Mutating a nanobody against a Staphylococcus ASCH domain-containing protein

Target, an ASCH domain-containing protein from Staphylococcus: MEHHMKLNNEPFQQIKNGTKTVEIRLHDEKRQQVRANDIIIFSHIEDKNKTIKVKVKETVEFPSFQALLKQYTNEEIGADKDTQLSQNLASLYNIYSQRDELDYGVLAINIRLIK

Starting nanobody: EVQLVESGGGLVQPGGSLRLSCAASGRTDGILYMAWYRQAPGKGRELVAGIGFNGITNYADSVKGRFTISRDNAKNTLYLQMNSLRPEDTAVYYCAAVIFRRSGGSLYDPDFYQYWGQGTLVTVSS

The site centres on a target strand, E58 to F62, and the loop residue P63 that follows it, with target K70 and D103 to G105 nearby. The binder's CDR3 pairs with the strand through backbone hydrogen bonds, while CDR1 and CDR2 gather around P63. Residues are numbered sequentially along each chain, not by an antibody scheme. All structures and outcomes here are computed predictions, and binding has not been measured.

Q: What does L32→N in the binder's CDR1 do?

A: It brings a large predicted loss. L32 rests against target E61, F62 and P63, whereas the N32 variant cannot be placed reliably. A polar amide probably suits the greasy phenylalanine and proline surface poorly.

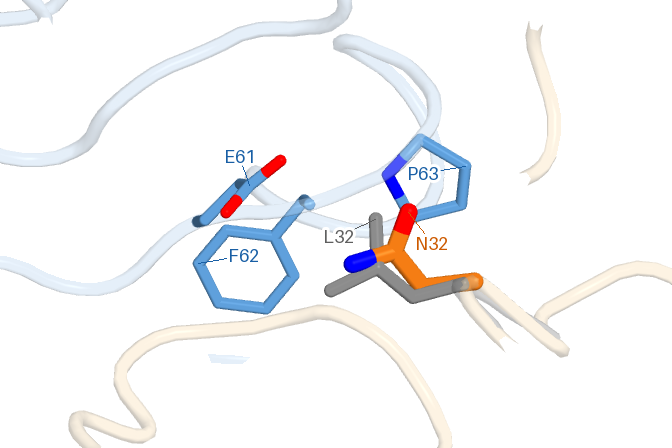
L32→N is overlaid on the earlier design's pose, with the old side chain gray, the new one orange and target E61, F62 and P63 blue. Only one of the repeated predictions is pictured each time, with dashes for its possible hydrogen bonds; the text follows the consensus of the predictions, so the two can differ.

Q: How does F100→L in CDR3 fare?

A: It ranks far lower than the starting design. The binder's ring covers target V60 and F62, and with leucine no dependable binding mode emerges. Both residues are hydrophobic, so greasiness alone seems insufficient here.

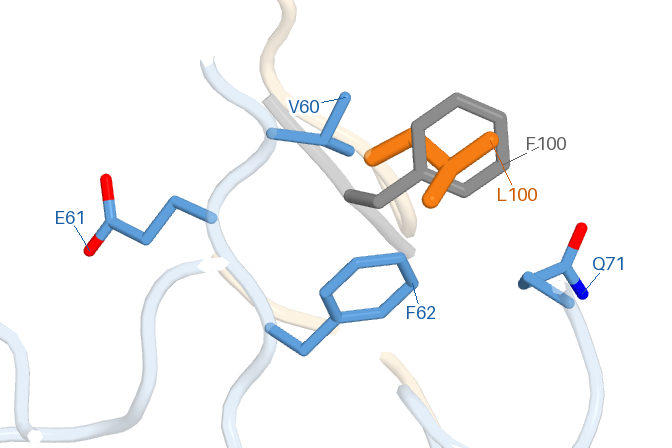
F100→L is shown beside target V60, E61, F62 and Q71.

Q: What happens when N54→P in CDR2 joins S103→F in CDR3?

A: The pair underperforms badly in silico, leaving the complex uncertain. Originally, binder N54 hydrogen-bonds to the backbone of target D103, and binder S103 to that of target T59. Proline lacks a donor and phenylalanine may crowd the strand, but neither can be blamed separately.

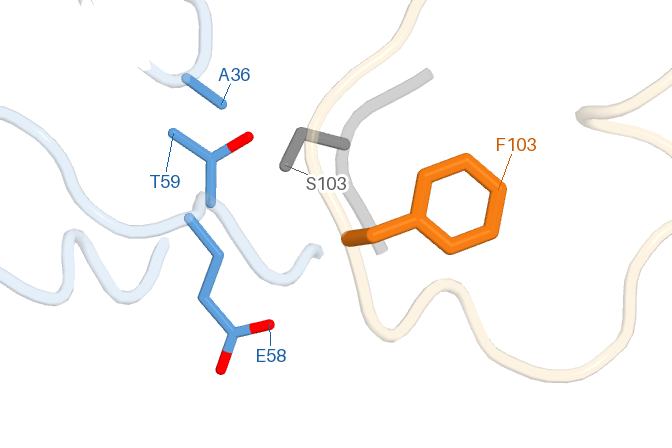
S103→F appears with target A36, E58 and T59.

Q: What is the effect of R102→G in CDR3?

A: The predicted loss is large. Binder R102 forms a salt bridge with target E58, and the glycine variant finds no convincing placement. Glycine removes the charge, but it may also loosen the backbone that pairs with the target strand.

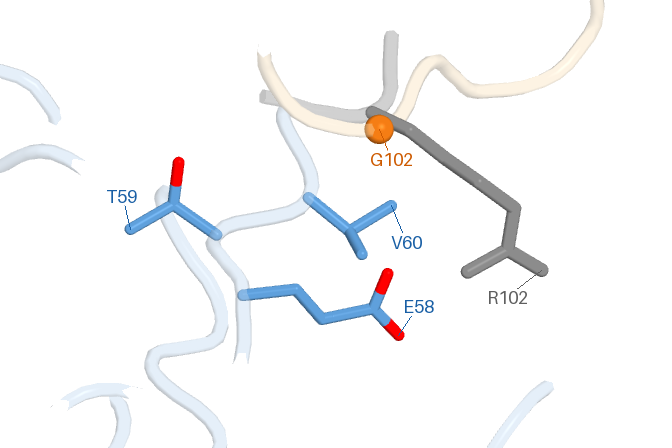
R102→G is drawn with target E58, T59 and V60.

Q: How do M34→S in CDR1 and S103→D in CDR3 perform together?

A: They give a predicted gain, and this variant becomes the best design so far. Binder position 34 makes no steady target contact before or after. Binder D103 keeps serine's hydrogen bonds to the target T59 backbone and now lies against target E58. Two neighbouring negative charges would normally be unfavorable, so the contacts do not readily explain the gain.

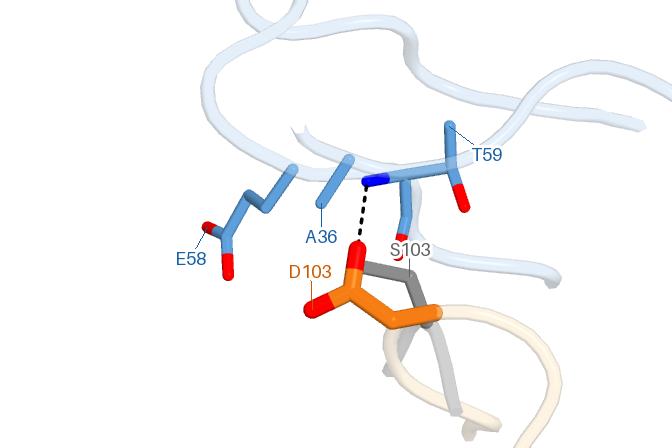
S103→D is shown near target A36, E58 and T59.

Q: With S34 and D103 carried forward in the binder, what does R102→I do?

A: The ranking hardly moves, and R102 stays. Isoleucine gives up the salt bridge to target E58 but preserves the contact that arginine makes with V60 in this design. The charge therefore looks dispensable here, and glycine's earlier loss may reflect flexibility or missing bulk.

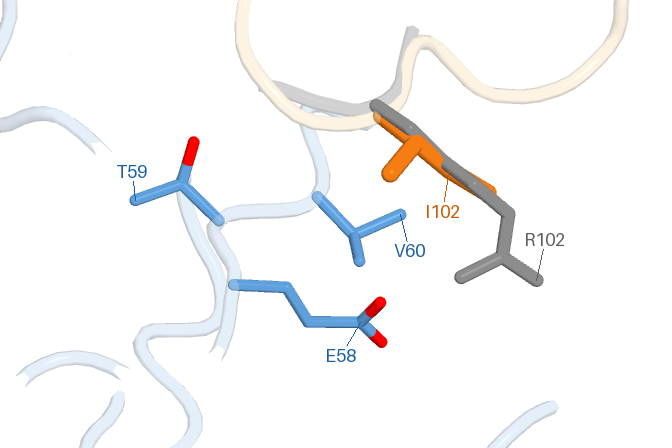
R102→I appears alongside target E58, T59 and V60.

Q: What follows from I31→L in CDR1 plus N54→Y in CDR2?

A: The variant ranks far below the best design so far. Beforehand, binder I31 only grazes target P63, and N54 brushes target L102 and D103. Afterwards, the binder has no reliable position. Tyrosine may be too bulky, though the two mutations cannot be separated.

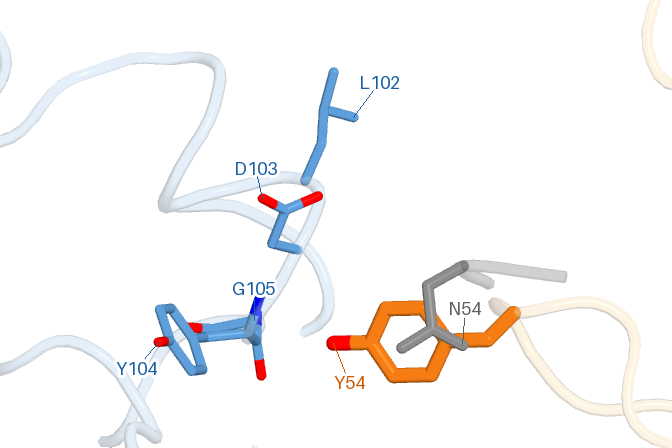
N54→Y is shown with target L102, D103, Y104 and G105.

Q: How does L32→F in CDR1 compare?

A: It outperforms the best design so far in silico and is carried forward. F32 meets the same target residues as leucine, E61, F62 and P63, while binder R102 gains packing against target E58. A broad aromatic ring plausibly covers this patch more fully, which also fits the loss with small, polar asparagine.

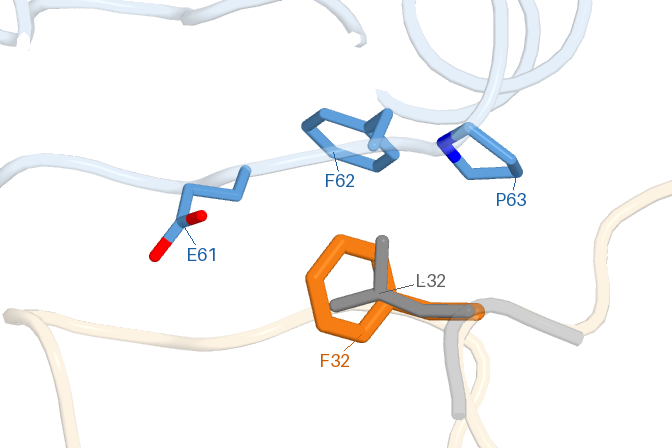
L32→F is drawn against target E61, F62 and P63.

Q: What does F100→S do in this background?

A: The prediction is essentially unchanged, and F100 is retained. Serine still touches target F62 but loses V60, while binder R102 shifts its packing from target E58 onto V60. That shift may compensate. Leucine fared far worse in the starting design, so the intervening mutations may have made this position more forgiving.

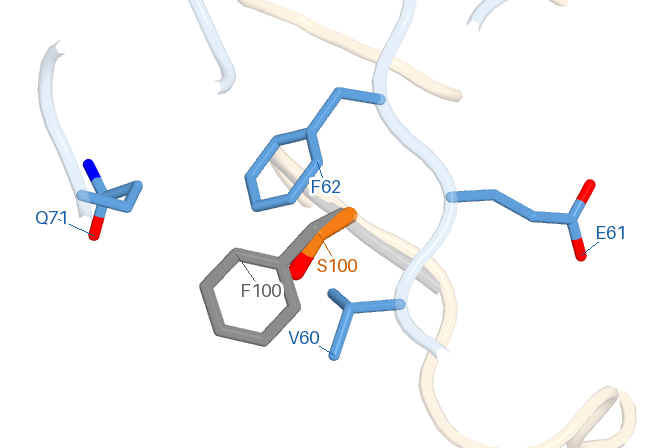
F100→S appears with target V60, E61, F62 and Q71.

Q: Where does F53→I in CDR2 rank?

A: It ranks far lower. Binder F53 lies against target P63 and G105, and with isoleucine the docking becomes uncertain. A flat ring probably spans these two loop residues in a way that a shorter, branched side chain cannot.

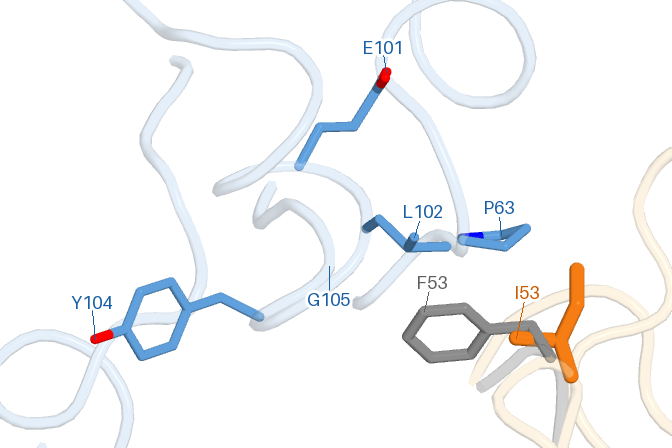
F53→I is shown among target P63, E101, L102, Y104 and G105.

Q: What comes of combining F32→V in CDR1 with I99→W in CDR3?

A: A large predicted loss results, with no trustworthy arrangement of the complex. Valine removes the ring covering target E61, F62 and P63. Tryptophan adds bulk where binder I99 only skims those residues and Q71. Either mutation, or both, could be responsible.

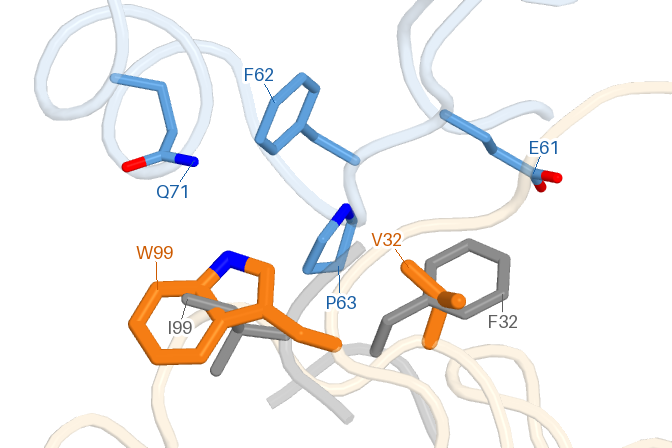
F32→V and I99→W are drawn with target E61, F62, P63 and Q71.

Q: How does R101→K in CDR3 fare?

A: It underperforms in silico, so R101 stays. Lysine keeps arginine's backbone hydrogen bond, packing and salt bridge with target E61. The differences lie further along the loop: binder R102 and D103 stop packing against target E58, and D103 reaches target R35 and A36. Arginine may help position the loop, although its own contacts do not explain the loss.

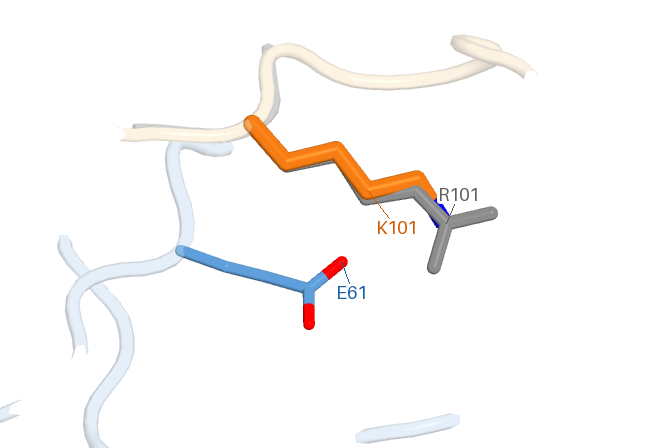
R101→K is shown next to target E61.

Q: What is the effect of I99→T in CDR3?

A: This variant ranks higher and becomes the best design so far. Like isoleucine, threonine only brushes target E61, F62 and P63, and it no longer reaches Q71. Elsewhere, binder N54 regains its hydrogen bond to the backbone of target D103. A smaller, more polar residue may let the loops settle more comfortably.

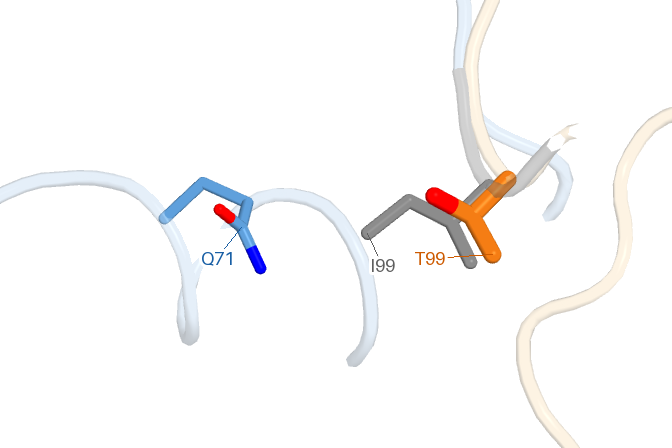
I99→T appears with target Q71.

Q: What happens with G30→A in CDR1 and D103→Q in CDR3?

A: Together they produce a predicted loss. Binder A30 adds a faint contact with target A67 to glycine's with P63. Q103 keeps the backbone pairing with target T59 but loses the other hydrogen bond there, and leaves E58 for R35 and A36. Binder N54 also loses its hydrogen bond. The longer glutamine may fit less well, but alanine could contribute.

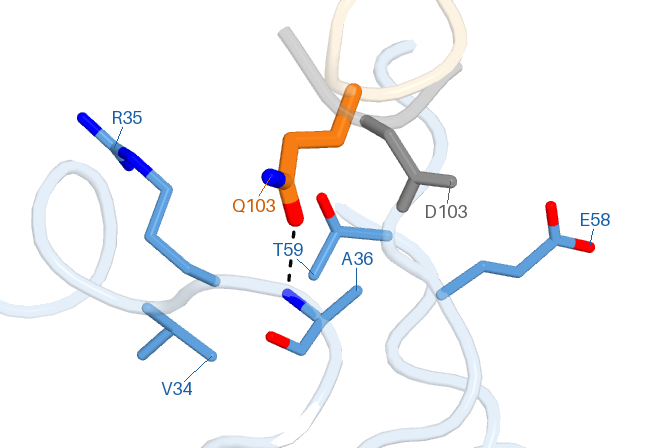
D103→Q is drawn with target V34, R35, A36, E58 and T59.

Q: How does the binder respond to D103→S alone?

A: It ranks lower, so aspartate stays. Serine keeps both hydrogen bonds to target T59 but packs against T59 instead of E58. This isolates a predicted benefit of aspartate despite the nearby like charge, perhaps through its fit against E58. The contribution of M34→S remains unknown.

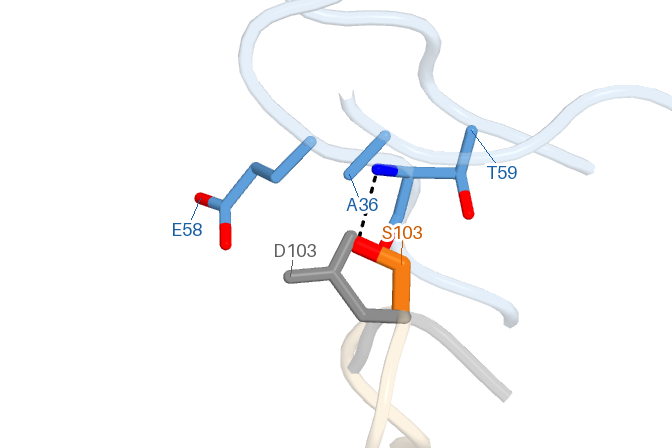
D103→S is shown beside target A36, E58 and T59.

The best design overall carries L32→F, M34→S, I99→T and S103→D. It ranks far higher than the start, and its interface is predicted with confidence.

Final nanobody: EVQLVESGGGLVQPGGSLRLSCAASGRTDGIFYSAWYRQAPGKGRELVAGIGFNGITNYADSVKGRFTISRDNAKNTLYLQMNSLRPEDTAVYYCAAVTFRRDGGSLYDPDFYQYWGQGTLVTVSS

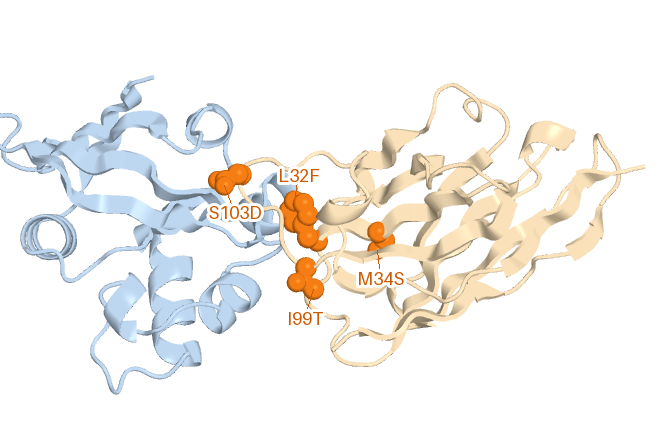
The final complex has the target in pale blue, the binder in pale orange and the side chains that differ from the start as orange spheres.

For this target, the predictions favor aromatic rings at binder positions 32 and 53, gathered around target P63, and a CDR3 whose backbone pairs with target T59 and E61. Within that loop, they prefer arginine to lysine at 101, aspartate to serine at 103 and threonine to isoleucine at 99. Binder D29 adds a modelled salt bridge to target K70, and N54 a hydrogen bond to the backbone of target D103, though neither is tested on its own.

Binder F100 and R102 contact the target strand, yet serine and isoleucine, respectively, are tolerated there in improved designs. The predictions argue against asparagine at 32, isoleucine at 53 and, at least in the starting design, leucine at 100 or glycine at 102. Proline or tyrosine at 54, tryptophan at 99, valine at 32 and larger residues at 103 also look unfavorable, with the caution that each appears only alongside another mutation.